Designing a minibinder against a TetR/AcrR family regulator

The starting design is a 76-residue minibinder that lays its first two helices against a largely helical surface of its target, a TetR/AcrR family transcriptional regulator from Bacteroidota. Every structure and outcome here is a computed prediction, with no experimental confirmation.

Target sequence: MKSFTRKEEIIKVAAALFREKGYNAVTMRDIAAAMDIKAASLYNHINGKQEILENVIMQVANEFTEAVESVFIKRKEDGCVIDDLRTIIRKHIDITLKYSHALPSLTQDWMHLKEPVKAKFLMMRENYENRFRELIRIGMWQGEIKRIHPEVVLFSILSTLQTLYLWQEKRGRLEENVLKNDMTDVLIQGIIQLPPYLE

Starting design: SLYDYDSGKFEFIEKFRKNEFGKLSPEEKKDAYSLFKNAAKIFFNFAKDSGKLSDEELKKLKDQMESVLKKLEDEL

Folding the sequences together gives this model.
């Protein structure tokens, strides 16, 4: 029997409680009660609340890392950077919507991580930002992206994507596809360099 | 990191306005302003639609947004 399936269930339930109450307020007994099991049953799969937090955060952080790296693996040196950015932005939105239960932990609860996992998470977050900076700079050099201060471009994209946790709780499923397309279009149209004859 | 997740987006814009915005060319200022305006408006609309903020909190957030954007606009 797959012990990973039970562990995955524990992590998902705990992440939802972390979202509702905050990491510090949630106990192992709270998690067990939410699953209608004894706390001892949790300890067959998980050593404590810190391990759960590590799994919650790193599962999603790995998804973001894999998404951006998959684009870089496939991209050609002379490829269209705007298309690459569209792809990463859309993947970011998909991950955000899939893991809406865990997003508050990535933004709020990461400070509770113990070393060395905390250092690894911060490095992954910085590397993700640097991958965007790299595409932005290439796009500017190739004439695809307006020459705007690169940190403003990065802020425009990432700060807007980070707002999505506010949206998820109020929107229907049909609106998710419209949101993804519209948000991607707005972010790209704000930075795209038009050909000279269309100025 | 580059961002605070809550209302710190306006703090980033204000810090950039004070330290870097004046160094930009007129065209660069116009483009940066447009990006800041879009980001701020999206954030405010999501916050308003979230139902998580009281009317008083929304008013404060709106005033902060309008203040930051007005200062940028005046410097165009």
């Amino acid at each position: 029997m797959k012990s990973f399936t039970r562990k995955e269930e524990i992590i998902k339930v705990a992440a939802a409680l972390f979202r509702e109450k905050g990491y510090n307020a949630v106990t192992m007994r709270d998690i067990a009660a939410a699953m209608d099991i004894k706390a001892a049953s949790l300890y067959n799969h998980i050593n404590g609340k810190q391990e759960i937090l590590e799994n919650v955060i790193m599962q999603v952080a790995n998804e973001f890392t894999e998404a951006v790296e998959s684009v870089f693996i496939k991209r050609k040196e002379d490829g269209c950077v705007i298309d690459d950015l569209r792809t990463i932005i859309r993947k970011h939105i998909d991950i955000t919507l899939k893991y809406s239960h865990a997003l508050p932990s990535l933004t709020q609860d990461w400070m509770h991580l113990k070393e060395p996992v905390k250092a690894k998470f911060l490095m992954m977050r910085e590397n993700y930002e640097n991958r965007f900076r790299e595409l932005i700079r290439i796009g500017m050099w190739q004439g695809e992206i307006k020459r705007i201060h690169p940190e403003v471009v990065l802020f425009s994209i990432l700060s807007t994507l980070q707002t999505l946790y506010l949206w998820q709780e109020k929107r229907g499923r049909l609106e998710e596809n419209v949101l993804k397309n519209d948000m991607t279009d707005v972010l790209i149209q704000g930075i795209i360099q038009l050909p000279p004859y269309l100025e | 990191s580059l961002y605070d997740y809550d209302s710190g987006k306006f703090e980033f814009i204000e810090k950039f306005r004070k330290n870097e915005f004046g160094k930009l060319s007129p065209e660069e200022k116009k483009d940066a302003y447009s990006l800041f305006k879009n980001a701020a408006k999206i954030f405010f609309n999501f916050a308003k639609d979230s139902g998580k903020l009281s009317d008083e909190e929304l008013k404060k957030l709106k005033d902060q947004m309008e203040s930051v954007l007005k200062k940028l606009e005046d410097e165009l």

On the binder's first helix, K9, F12 and I13 gather around target F155, while F16 meets target H149 and V152. Binder Y5 lies against target T107, Q162 and Y165. On the second helix, L35 and F46 each occupy a mostly nonpolar patch. Farther along, binder D49 and K52 form salt bridges with target R171 and E169, respectively.

All mutations are in the binder. Each design is compared with the baseline, meaning the best design so far.

Can we make D31->Q without losing predicted binding?

Result: No, binding likely drops. On the second helix, both aspartate and glutamine rest against target I148. The variant also brings binder L2 against target F155 and binder Y3 against target R125, so the contacts do not explain the loss. One possibility is that the negative charge suits nearby target K146. D31 stays.

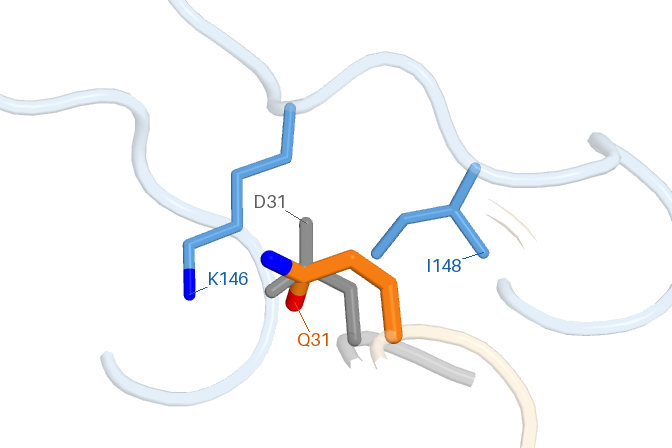
D31->Q beside target K146 and I148, with the old side chain gray, the new one orange and target residues blue. Throughout, dashed lines are the polar contacts of just the one model drawn; only those that persist from model to model count as bonds in the text.

Is F12->P worth pursuing for binding?

Result: No, it is predicted to bind far worse. F12 lies against the ring of target F155, whereas the proline variant cannot be placed reliably on the target. Proline removes the aromatic surface and lacks the backbone hydrogen that a helix uses for hydrogen bonding, so both the contact and the first helix may suffer. F12 stays.

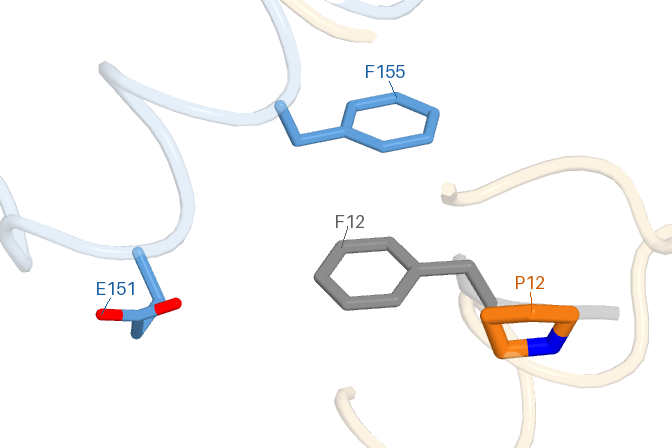
F12->P laid onto the earlier design's pose, near target E151 and F155.

Is the L35->S design a stronger binder?

Result: No, it is modelled as far weaker. L35 reaches from the second helix into a patch formed by target I148, V152, V153, S156, G190 and I191. With serine, no dependable bound arrangement emerges. A small polar side chain probably leaves this greasy patch unfilled, and leucine is kept.

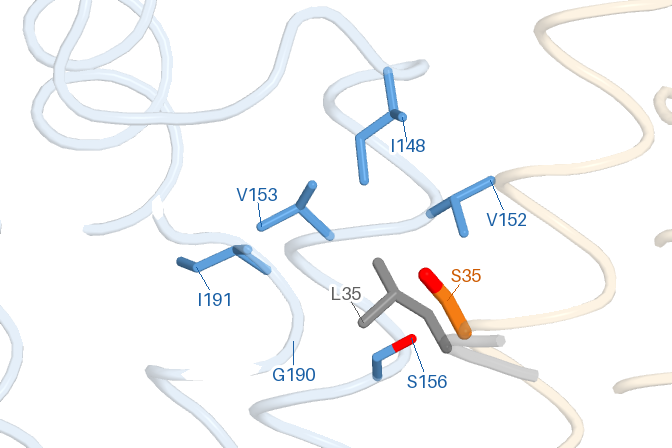
L35->S among target I148, V152, V153, S156, G190 and I191.

Do F36->D, F46->L and D49->N together improve binding?

Result: No, predicted binding falls sharply, and the baseline stands. Before these second-helix mutations, F36 covers target V152 and F155, F46 nestles among target T163, L164, L166, W167 and M183, and D49 pairs with target R171. Afterward, the binder's placement is uncertain. A charge against nonpolar surface, a lost ring or a lost salt bridge could each be responsible.

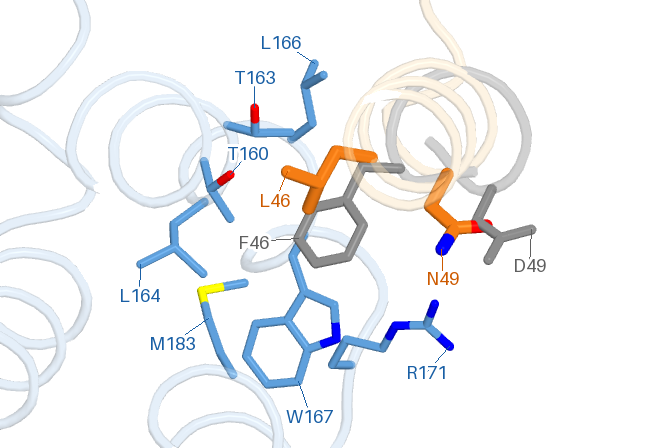
F46->L and D49->N laid onto the earlier pose, near target L164, W167, R171 and M183.

Does the design with Y5->D, F36->L and F43->I retain less affinity than the baseline?

Result: Yes, it is expected to retain far less and is set aside. Besides its side-chain contacts, Y5 hydrogen-bonds to the backbone of target Q162. F36 covers target V152 and F155, and F43 only grazes target T163. The variant yields no trustworthy complex. Removing three aromatic rings may strip away too much packing surface, but no single mutation can be blamed.

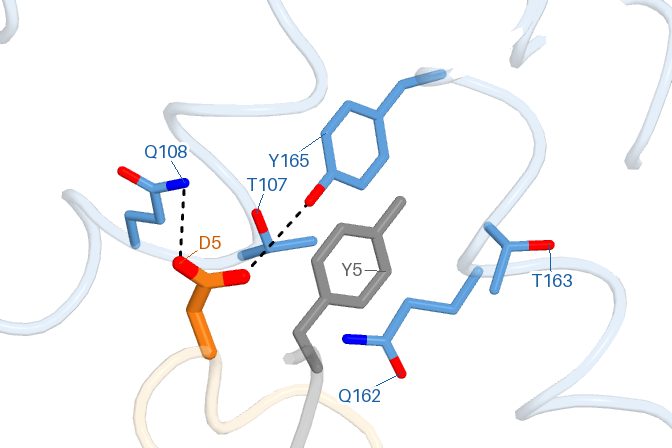
Y5->D beside target T107, Q162 and Y165.

Can we introduce D31->F and expect to keep binding?

Result: No, binding likely drops a long way. Aspartate rests on target I148, while the phenylalanine variant has no well-defined position on the target. Both a neutral amide and an aromatic ring have now fared worse here, which suggests that aspartate's charge or compact size matters. D31 again stays.

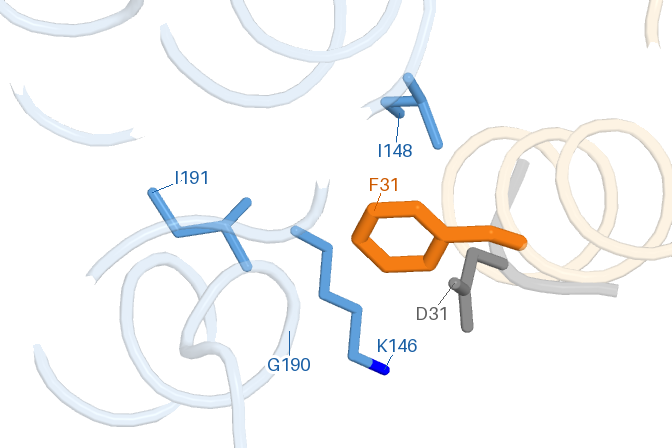
D31->F near target K146, I148, G190 and I191.

Is L2->M worth pursuing for binding?

Result: Yes, it is predicted to bind better and becomes the baseline. Position 2 lies at the start of the first helix, where neither leucine nor the more flexible methionine holds a consistent contact with the target. The contacts leave this gain unexplained.

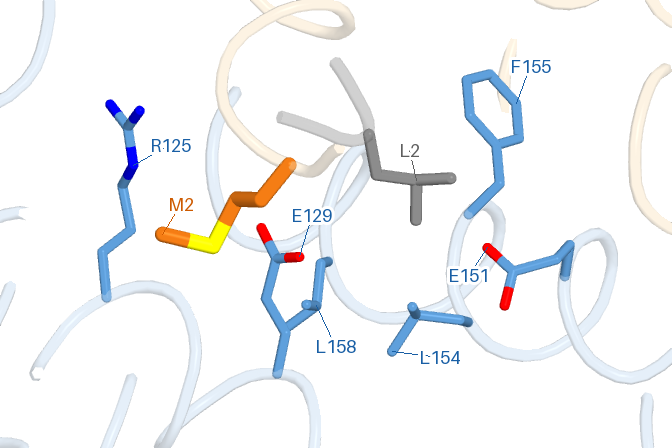
L2->M with target R125, E129, L154, F155 and L158.

Is the design with K9->L, F16->S and F46->Y a stronger binder?

Result: No, it is modelled as much weaker, and none of the three is kept. In the baseline, K9 lies along target F155 and S159 and hydrogen-bonds to the latter's backbone, while F16 covers target H149 and V152. The variant's contacts cannot be read with confidence. Leucine cannot make lysine's side-chain hydrogen bond, serine gives up a ring, and tyrosine may push a hydroxyl into the patch around target W167 and M183. Any of these could contribute.

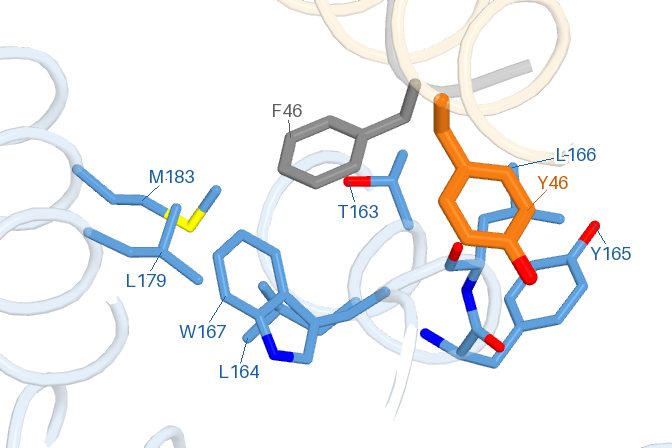
F46->Y laid onto the earlier pose, among target T163, L164, L166, W167 and M183.

Do Y3->Q, D6->L and K9->A make the binder hold the target better?

Result: No, computed binding is far worse, so the baseline remains. On the first helix, Y3 only brushes target E129, and D6 does the same with target Y165. K9 is more closely engaged, with target F155 and S159. The variant finds no convincing placement. Shortening K9 is a plausible cause, although it is never tested alone.

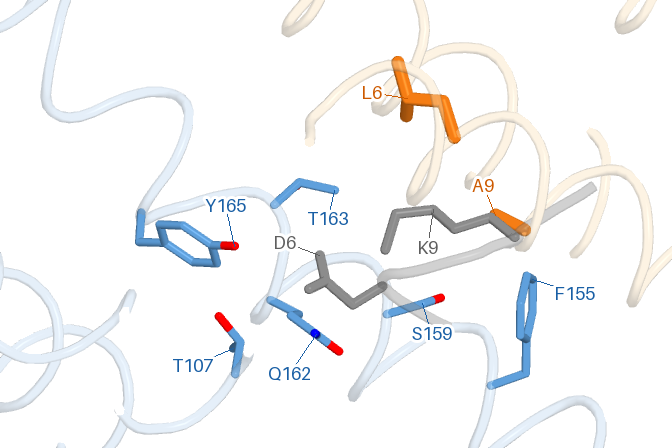
K9->A and D6->L near target F155, S159, Q162 and Y165.

Does the design with F12->W, I13->R and F36->V retain less affinity than the baseline?

Result: Yes, its predicted affinity is much lower, and it is dropped. All three original side chains touch target F155, approaching it from both helices. The mutations enlarge one, charge another and shrink the third, leaving the bound arrangement unresolved. Together they probably disrupt the nonpolar fit around that ring.

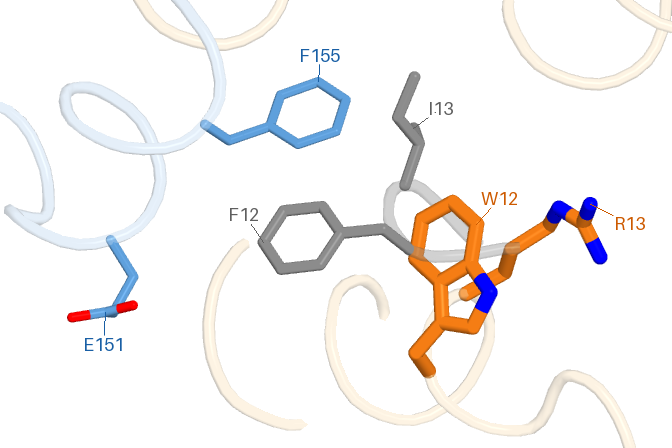
F12->W and I13->R laid onto the earlier pose, beside target E151 and F155.

Can we combine M2->L, E28->Q and F43->I without losing predicted binding?

Result: Yes, binding should improve, and all three enter the baseline. The restored L2 now rests on target L166, whereas M2 has no regular partner. On the second helix, E28 only skims target R147, but Q28 hydrogen-bonds to its backbone, something an amide can do as either donor or acceptor. I43 keeps the contact that F43 makes with target T163.

The new contacts may explain the gain, but the credit belongs to the set. Notice that it reverses an earlier improvement and includes F43->I, previously part of a losing design. A group's outcome does not tell us the worth of each member.

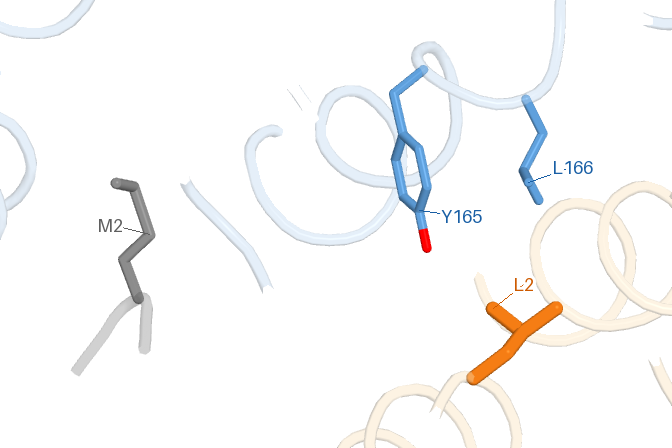
M2->L near target Y165 and L166, with the old binder laid onto the new pose.

Is the combination of L2->M, Y5->S and F16->P worth pursuing?

Result: No, it is expected to bind far worse, and the baseline holds. Beforehand, L2 touches target L166, Y5 touches target T107, and F16 meets target H149 and V152. Afterward there is no reliable complex to inspect. Losing two rings and putting proline into the first helix are plausible causes, though their effects cannot be separated from that of methionine.

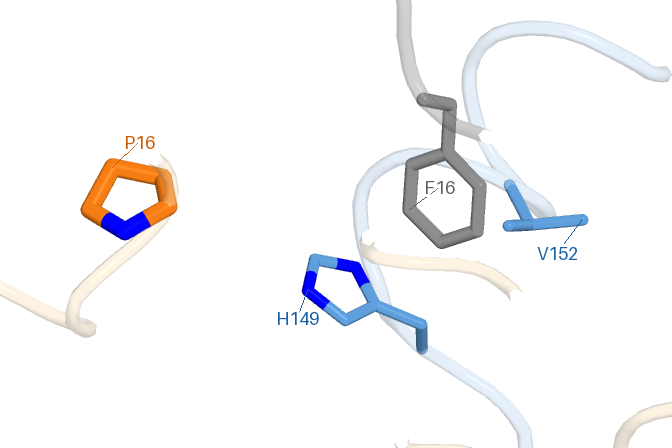
F16->P laid onto the earlier pose, beside target H149 and V152.

Is the design with Y5->W, D6->I and K52->L a stronger binder?

Result: Yes, it is modelled as stronger and becomes the baseline. Y5 rests only on target T107 in the preceding baseline, while W5 spans target T107, Q162, T163 and Y165. I6 lightly touches target T163 and L166, where D6 has no lasting contact. In the loop, K52 leans on target L166, and L52 just brushes target R19 and L166.

Neighbours adjust too. The backbone of binder L2 gains a hydrogen bond to target Q108. Binder K9 trades its bond to the backbone of target S159 for one to target Q162, and also meets target T163. Tryptophan's broader ring is an appealing explanation, but no design isolates it.

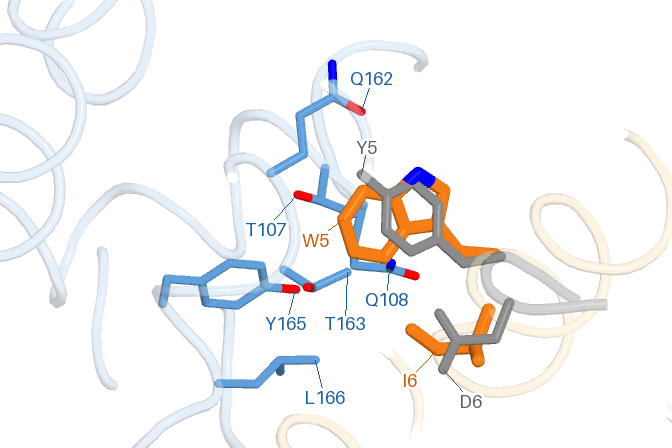
Y5->W and D6->I among target T107, Q108, Q162, T163, Y165 and L166.

Do E20->V, L35->Y and I43->L improve binding?

Result: No, predicted binding drops steeply, and none is carried forward. E20 has only a glancing contact with target H149, but L35 fills the patch around target V153 and I191, and I43 now lies across target F155, S159, T160 and T163. How the variant would sit is unclear. Tyrosine may be too large or polar for position 35. That would fit the serine result if the site needs a medium-sized nonpolar group, though reshaping position 43 could also matter.

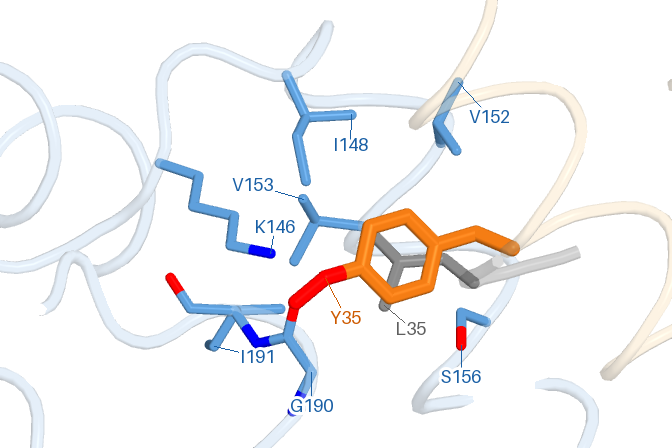
L35->Y among target I148, V152, V153, S156, G190 and I191.

Does the design with F16->L, A32->I and F36->W retain less affinity than the baseline?

Result: Yes, its computed affinity is far lower, so it is not kept. L16 loses phenylalanine's contacts with target H149 and V152 and merely grazes target E151. The larger I32 still meets target V152, and W36 still meets target V152 and F155.

Elsewhere, binder E20, Q28 and A39 gain contacts with target H149, I148 and S156, respectively. However, binder K9 leaves target S159, and binder D31 and L35 both leave target I148. The added bulk may shift the helices away from a better fit, so new contacts alone are no assurance of progress.

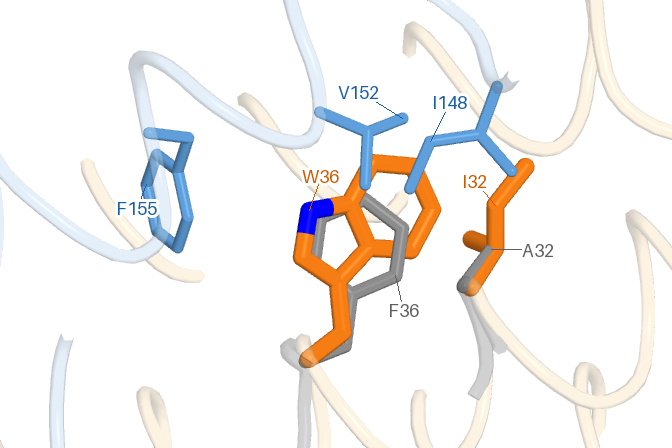
F36->W and A32->I beside target I148, V152 and F155.

Can we make S1->D, F36->I and D49->L without losing predicted binding?

Result: Yes, binding should hold about steady, and with no clear gain the baseline stays. The backbone hydrogen bond from S1 to target Q108 fades to a light touch with D1. I36 keeps target V152 but loses target F155, while binder A39 gains target S156. D49 only skims target K170, and L49 similarly skims target L166 and R171. In this combination, position 36 appears to manage with a nonpolar side chain that has no ring.

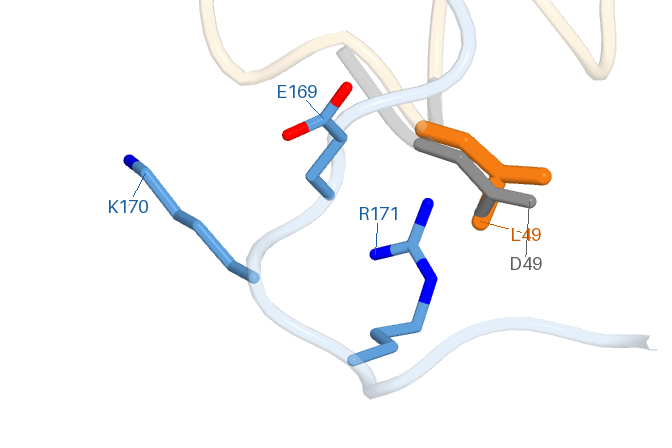
D49->L near target E169, K170 and R171.

The best design overall carries Y5->W, D6->I, E28->Q, F43->I and K52->L relative to the start. It is predicted to bind far better than the starting design, and its interface is modelled with confidence.

Final design: SLYDWISGKFEFIEKFRKNEFGKLSPEQKKDAYSLFKNAAKIIFNFAKDSGLLSDEELKKLKDQMESVLKKLEDEL

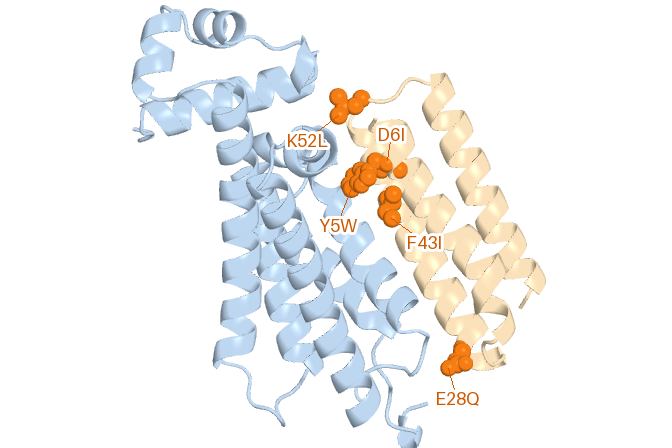
The final complex, with the target pale blue, the binder pale orange and side chains that differ from the start as orange spheres.

For this target, the predictions favor a broad nonpolar face spread over two helices. Binder F12, I13 and F36 surround target F155, while binder F16 and A32 cover target V152. Leucine at binder position 35 fills the patch by target V153 and I191, and binder F46 sits by target W167 and M183. Between them, binder I42 and I43 cover target T160. Single mutations directly support keeping F12, L35 and the small, acidic D31, which forms a salt bridge with target K146 in the final complex.

Evidence from combined mutations favors a broad aromatic at binder position 5, lysine at 9 for both packing and hydrogen bonding, and glutamine at 28 to reach the backbone of target R147. Binder positions 1 and 49 appear more tolerant, and 36 can take isoleucine in at least one setting. The predictions argue against proline in the first helix and a small polar residue at 35. Less directly, they also argue against new charges on the nonpolar face and added bulk at binder positions 32, 35 and 36.